Interviewer: The target is a DUF6907 domain-containing protein from Streptomyces: MTTVLPERPVVSEPGKVRTWLRRIWGGGQIVESCPSWCMDRHWNDGDGALVDLSHGRDFGATLLPVFDVKEGTIDMPVLDARINVDPYSDKPERRLPHVVLQPWEDEVMECLDPDQFAAVIAQVRAHCDRLDQVHAVLVAARREAPQF

The starting design is an 89-residue minibinder: SNYMYFDRKKLKLLIEFIRDNLGEKGKEAAKKVKTAFYLGKFTLENLEKIREIFKKALEKAKEKSPEMEKIVRNFLREAEEIIEEKKAQ

Backbone model:
């Protein structure tokens, strides 16, 4: 009779820490515990280097229509956010949960701590207030446009 | 809430492959996958449609690219697991 940890995390209860056996390159093994917020299923995290593990959770993006020369109008992901941690990174700030934000396409703001992320949010909110002013001007401009 | 955490580079390659290789409906299928993953709102109905798109993409990838086949298998496996978890609830 043998109790064996699964070789990748399995969902047992909502919000529970997922514990699994990770094989690392060179034949060693380590018991991993996912943070409660991790939604990574770790399908491909066996037989890798110790430092290559991440935990993460996607929070999504919005999609805005943009013109592409080849494809016409395409949906571009904007403000694509996820939480990440690299528990074995040689960089201490990456070993703490942090935000990765892609404001546009493949542009990346990495390793945002809570204060840094709050500042980004505040800047985006402030600009949306300016966009409300643009919208009001546009509405007024449409009203005074030619009476044709 | 979302039960996925996806590799953005591989997802982009998969979306482009679907767009280019699933015939007349390829662009529509790619848009459906893109919308689901980037908006992060998966219903069971939507996931089942995405699973069927991934199955078709897998058959094409087997013909064209071992690297793409691996990418599709990984995304299909994740989608199937989430579908089964939702059915058990």
């Amino acid at each position: 009779m043998t109790t064996v940890l699964p070789e990748r995390p399995v969902v047992s209860e909502p919000g529970k820490v997922r514990t699994w056996l990770r094989r690392i390159w060179g034949g060693g093994q380590i018991v991993e515990s996912c943070p409660s917020w991790c939604m990574d299923r770790h399908w491909n995290d066996g037989d890798g280097a110790l430092v290559d593990l991440s935990h993460g959770r996607d929070f999504g993006a919005t999609l805005l229509p943009v013109f592409d020369v080849k494809e016409g109008t395409i949906d571009m992901p904007v403000l694509d956010a996820r939480i990440n941690v690299d528990p074995y990174s040689d960089k201490p700030e990456r070993r703490l949960p942090h935000v990765v934000l892609q404001p546009w396409e493949d542009e990346v703001m990495e390793c945002l701590d809570p204060d840094q992320f709050a500042a980004v949010i505040a800047q985006v909110r402030a600009h949306c207030d300016r966009l409300d002013q643009v919208h009001a001007v546009l509405v007024a401009a449409r009203r005074e446009a030619p009476q044709f | 809430s979302n039960y996925m955490y996806f590799d953005r580079k591989k997802l982009k390659l998969l979306i482009e492959f679907i767009r280019d290789n699933l015939g007349e409906k390829g662009k529509e299928a790619a848009k459906k996958v893109k919308t689901a993953f980037y908006l992060g709102k998966f219903t069971l109905e939507n996931l089942e449609k995405i699973r069927e798109i991934f199955k078709k993409a897998l058959e094409k990838a087997k013909e064209k690219s071992p690297e793409m086949e691996k990418i599709v298998r990984n995304f299909l496996r994740e989608a199937e697991e989430i579908i089964e978890e939702k059915k058990a609830q």

Where does it sit?

Designer: Across the target's strands and neighbouring loops. The target offers acidic D58, D80 and D106, nonpolar L63 and P77, and a loop patch where R8 and R41 accompany W43. All structures and outcomes here are computed, with no experiment behind them.

Interviewer: What is your verdict on the binder replacement K12Q?

Designer: Unfavourable; predicted binding goes down. K12, on the binder's first helix, forms a salt bridge with target D106. Glutamine lacks the charge for that pairing, and the variant has no reliable pose.

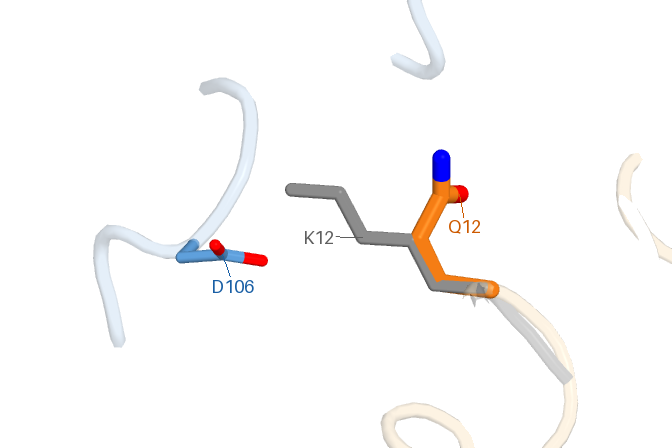
K12Q overlaid on the earlier pose near target D106, with the old side chain gray, the new orange and target residues blue. Only one of the repeated predictions is pictured each time, with dashes for its possible hydrogen bonds; the text goes by what most predictions agree on, which may be fewer bonds.

Interviewer: Would Y38I be an upgrade?

Designer: No, a predicted downgrade. Binder Y38, on helix 2, lies against target A61, P77 and D80 and shares a backbone hydrogen bond with A61. The variant's placement is uncertain, but isoleucine probably cannot cover the ring's footprint.

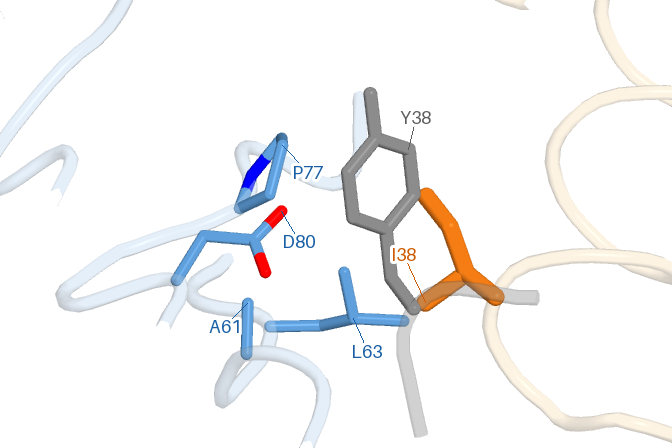
Y38I beside target A61, L63, P77 and D80.

Interviewer: Your call on E78V: keep, cut, or indifferent?

Designer: Cut; modelled binding worsens. E78, on binder helix 4, rests against target W43. Valine is shorter and less suited to helices, which may matter, though no dependable pose shows it.

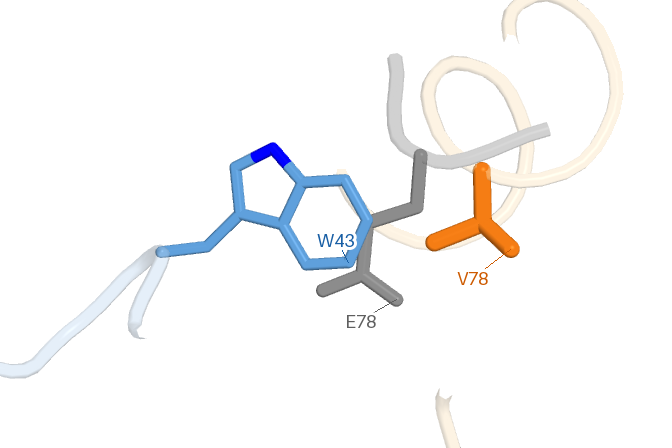
E78V beside target W43.

Interviewer: Would you expect R77I to help?

Designer: No, it should hinder engagement. Binder R77 also leans on target W43. Arginine can lie along an aromatic face in a way branched isoleucine may not, but the new contacts are unresolved.

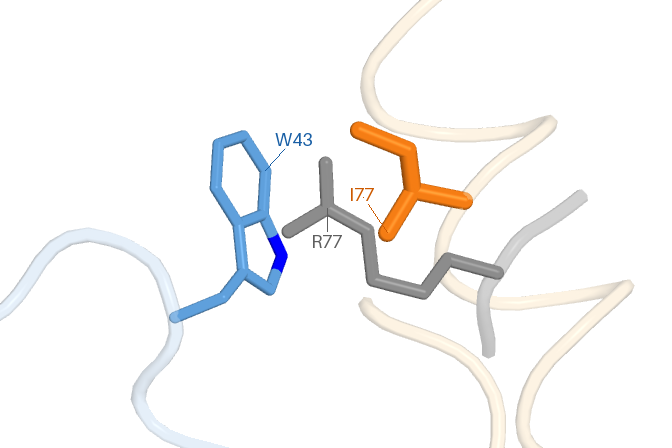
R77I beside target W43.

Interviewer: How do you judge E81H?

Designer: Unfavourably; computed binding drops. E81, on binder helix 4, forms salt bridges with target R8 and R41. The variant has no clear pose, plausibly because histidine offers those arginines no negative charge.

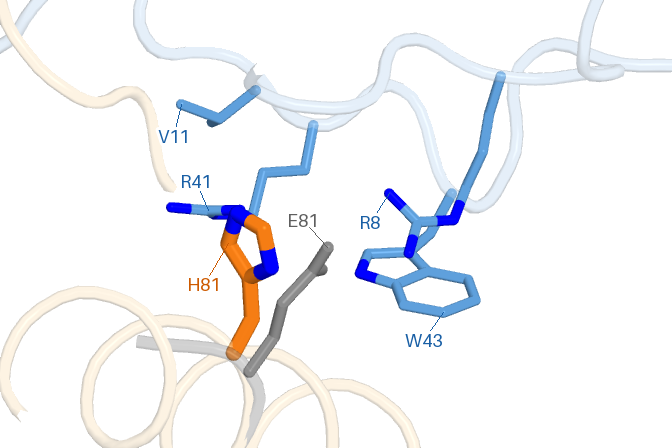
E81H overlaid on the earlier pose, with target R8, V11, R41 and W43.

Interviewer: Suppose K12A and E81H go in together. An upgrade?

Designer: No, a large predicted downgrade. The charges pairing with target D106, R8 and R41 disappear, and no trustworthy pose remains. It fares worse than E81H alone, suggesting the lysine contributes too.

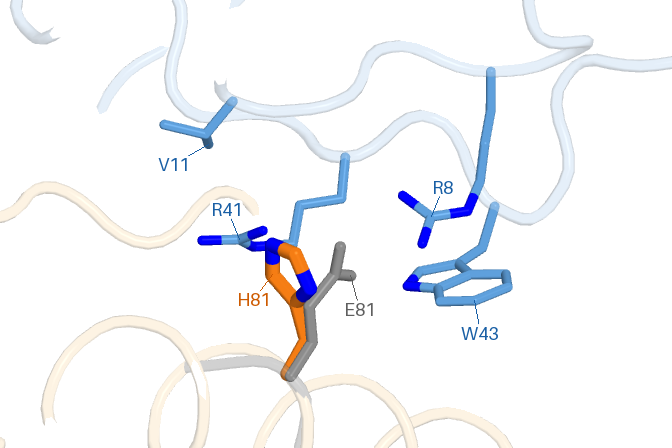
E81H from this pair, overlaid on the earlier pose with target R8, V11, R41 and W43.

Interviewer: Keep or cut Y5F with Y38K?

Designer: Cut; expected binding worsens. Binder loop residue Y5 nestles among target D40, G56, R57, D58 and R82 and hydrogen-bonds to N84. This variant removes both its hydroxyl and the ring at binder position 38. The pose is uncertain, and the pair alone cannot apportion blame.

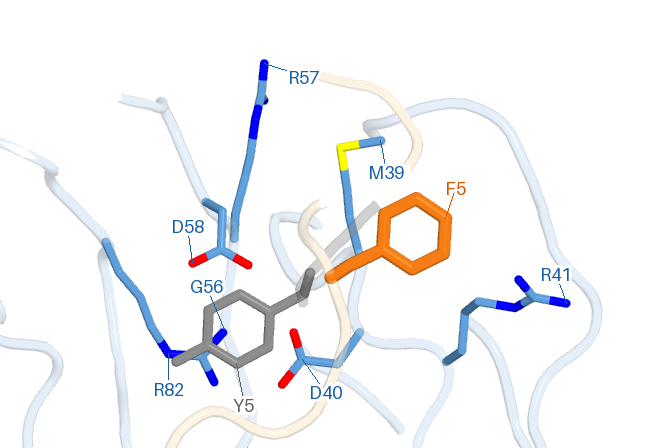
Y5F with target M39, D40, R41, G56, R57, D58 and R82.

Interviewer: Would Y5F alone help?

Designer: No, it is predicted to hinder engagement. Phenylalanine keeps the ring but cannot make the hydroxyl's bond to target N84. That bond therefore seems useful, though the variant cannot be placed reliably.

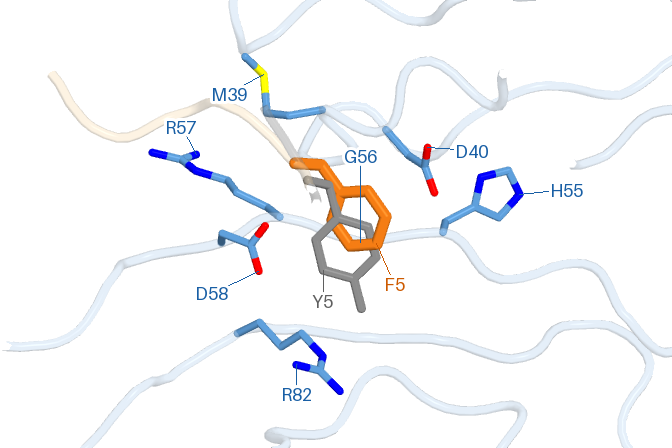
Y5F with target M39, D40, H55, G56, R57, D58 and R82.

Interviewer: Your verdict on the binder's R8Q?

Designer: Strongly unfavourable; predicted binding falls sharply. This helix 1 arginine bridges target D58 and D80 while lying against the similarly charged R82. Glutamine yields no settled pose, so the salt bridges probably outweigh any repulsion.

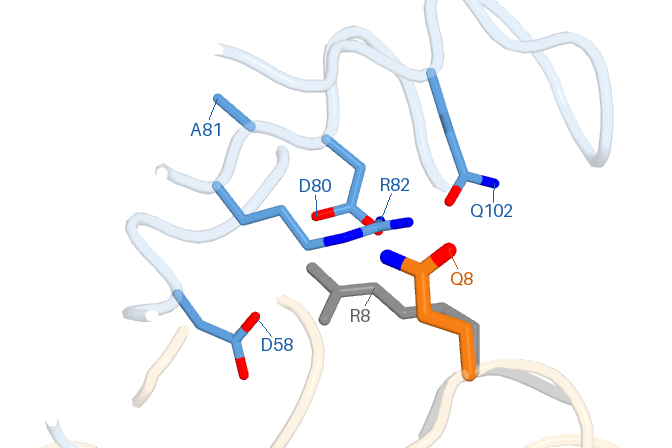
R8Q overlaid on the earlier pose, with target D58, D80, A81, R82 and Q102.

Interviewer: Is K34Y an upgrade?

Designer: No, a modelled downgrade. K34, on binder helix 2, hydrogen-bonds to the backbone of target D75. A rigid tyrosine may not reproduce that geometry, though its placement is unclear.

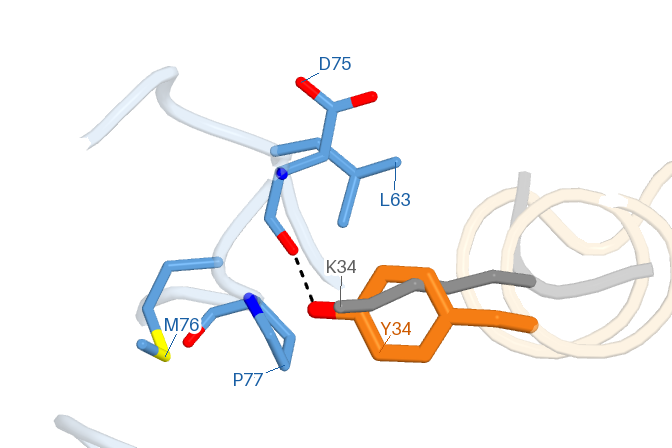
K34Y with target L63, D75, M76 and P77.

Interviewer: Your call on N2D?

Designer: Keep; predicted binding improves, making this the current lead. Binder loop residue N2 only grazes target M39 and D58, and aspartate just brushes M39. These contacts don't explain the gain.

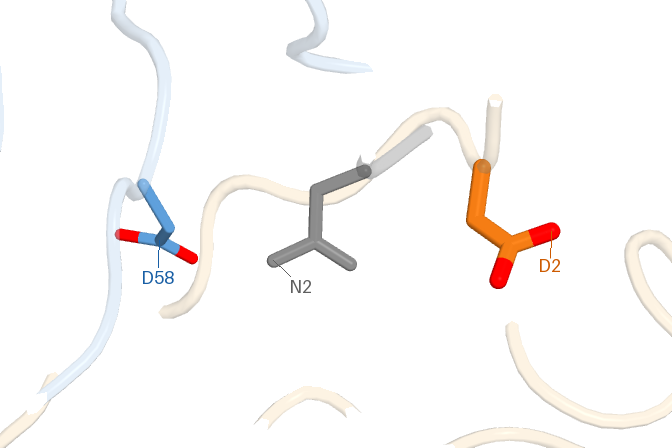
N2D near target D58.

Interviewer: Would Y3V with E81D help that lead?

Designer: No, I expect it to hinder engagement badly. In the lead, binder loop residue Y3 contacts target M39 and R41, while E81 bridges target R8 and R41 and hydrogen-bonds to W43. Both replacements shorten the side chain, and with no credible pose, either could be responsible.

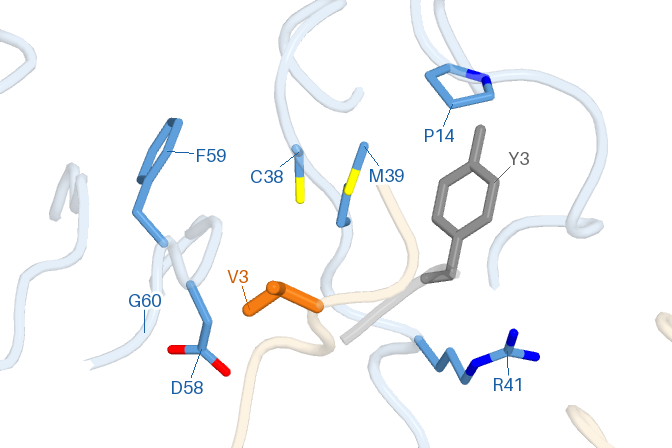
Y3V overlaid on the earlier pose, with target P14, C38, M39, R41, D58, F59 and G60.

Interviewer: What verdict would you give G40L?

Designer: Strongly favourable; computed binding rises sharply. This binder loop glycine has no lasting target contact, whereas leucine settles against target D58, F59 and G60, probably covering unused surface. Binder Y38 also gains contact with target L63. The current lead now carries N2D and G40L.

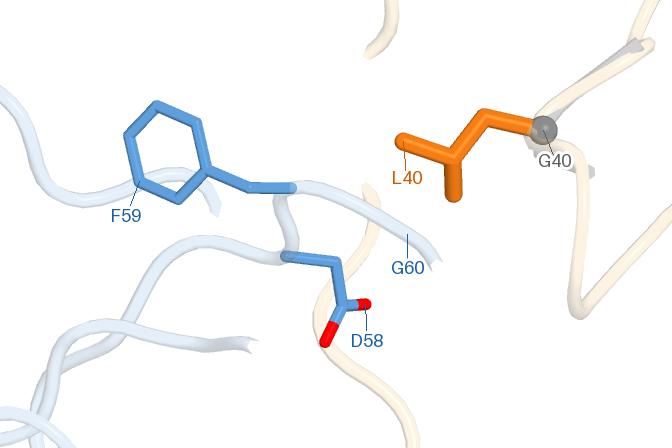
G40L with target D58, F59 and G60.

Interviewer: Suppose someone swaps in K12Q and T35A. An upgrade?

Designer: No, a steep predicted downgrade. Binder K12 here bridges target E105 and D106, while glutamine holds no stable contact. Position 35, on binder helix 2, skims target L63 either way. Binder I82 gains target R41, but Y5 loses target H55 and Y38 loses target L63. The missing charge is a likely cause, although T35A may contribute.

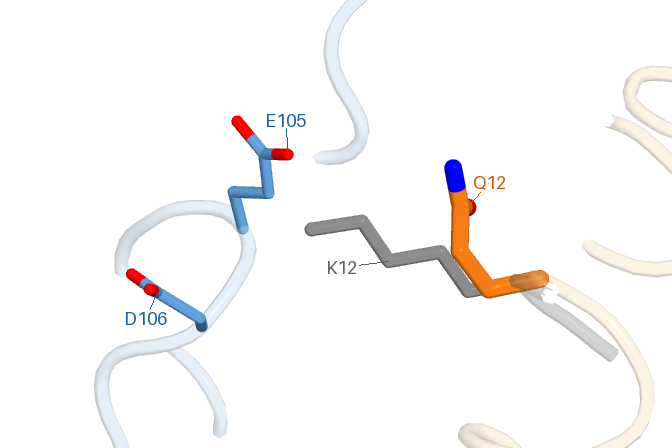
K12Q with target E105 and D106.

Interviewer: Keep, cut, or indifferent on Y3A?

Designer: Cut; modelled binding weakens. In the current lead, Y3 spreads across target V11, P14, R18, M39 and R41, with a backbone hydrogen bond to R41. Alanine retains only M39, suggesting the ring's breadth matters. Binder Y5 also loses target H55.

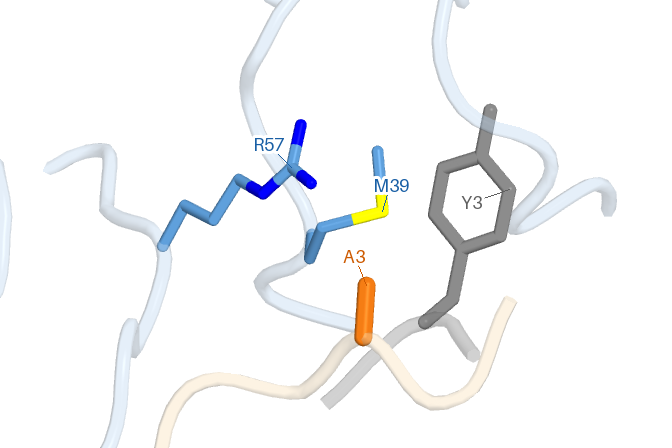
Y3A with target M39 and R57, the old binder overlaid on the new pose.

Interviewer: Would you expect E81D with I82V to help?

Designer: No, predicted engagement suffers. Aspartate keeps the bonds to target R8 and W43 but touches R41 without a salt bridge. Binder position 82 only grazes target R41 before and after, and Y5 again loses target H55. The acid's shorter reach may be responsible, but neither replacement is isolated.

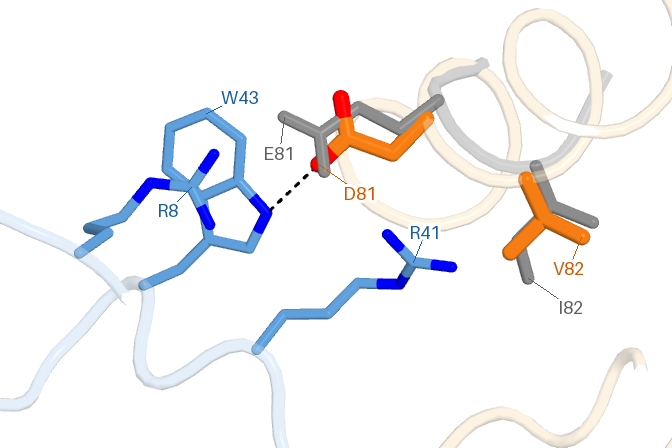
E81D and I82V with target R8, R41 and W43.

Interviewer: And your verdict on Y38E?

Designer: Very unfavourable; expected binding drops steeply. The backbone bond to target A61 survives, but packing against A61, L63, P77 and D80 vanishes. Elsewhere, binder M4 and K10 gain hydrogen bonds to target D58 and N44 respectively, while binder K12 loses its salt bridges and F6 its packing against target D58. Losing the ring and placing an acid near target D80 may shift the whole interface.

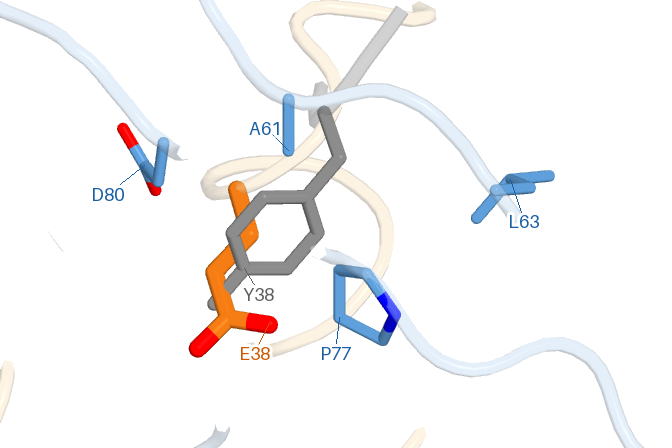
Y38E with target A61, L63, P77 and D80.

Interviewer: Would K25E with L39Q be an upgrade?

Designer: Yes, a predicted upgrade, and both join the current lead. On binder helix 2, position 25 has no persistent target contact either way. L39 touches target T62 and L63, while glutamine keeps only L63. Binder K12 trades its salt bridge with target E105 for packing. The contacts leave the gain unexplained, and neither replacement can take sole credit.

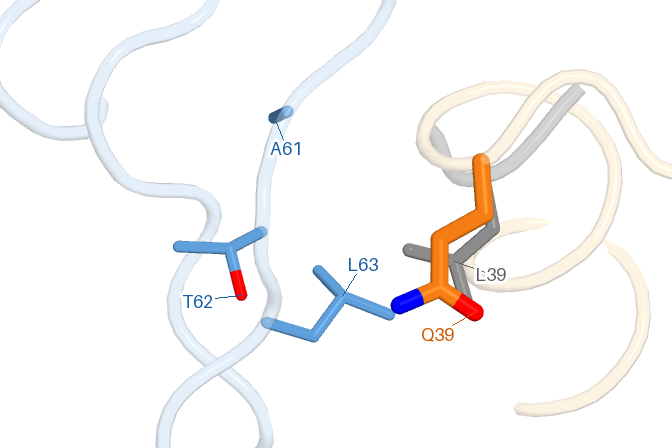
L39Q with target A61, T62 and L63.

Interviewer: Which design comes out best overall?

Designer: The one carrying N2D, K25E, L39Q and G40L. Its interface is confidently modelled, and it is predicted to bind far better than the start: SDYMYFDRKKLKLLIEFIRDNLGEEGKEAAKKVKTAFYQLKFTLENLEKIREIFKKALEKAKEKSPEMEKIVRNFLREAEEIIEEKKAQ

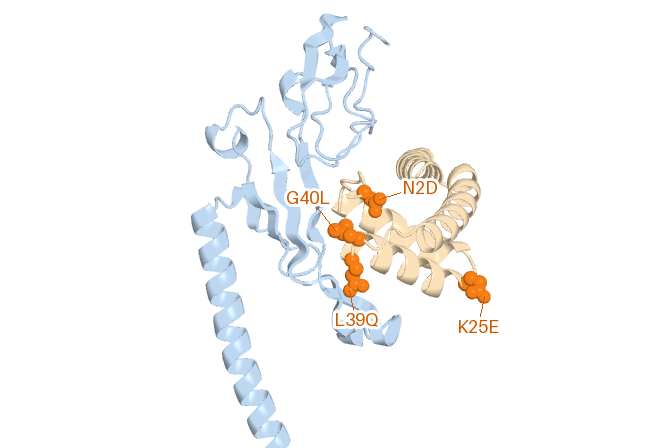
The final complex, with the target pale blue, the binder pale orange and side chains that differ from the start as orange spheres.

Interviewer: So what does this target want from a binder?

Designer: The predictions favour tyrosines at binder positions 3, 5 and 38: Y3 over target M39 and R41, Y5 with its hydroxyl reaching target N84, and Y38 across target A61, P77 and D80. They strongly favour leucine over glycine at binder position 40, against target D58 to G60.

They also favour long, complementary charges: binder R8 for target D58 and D80, binder K12 for target D106, and binder E81 for target R8 and R41. Binder K34 is best retained for the backbone of target D75, as are R77 and E78 for target W43. The binder's D2 and its E25 and Q39 pair are preferred without a clear structural reason.

The things to avoid, on these predictions, are neutralising those salt bridges, trimming the tyrosines, and assuming that a branched hydrophobic residue suits target W43 better than a long charged one.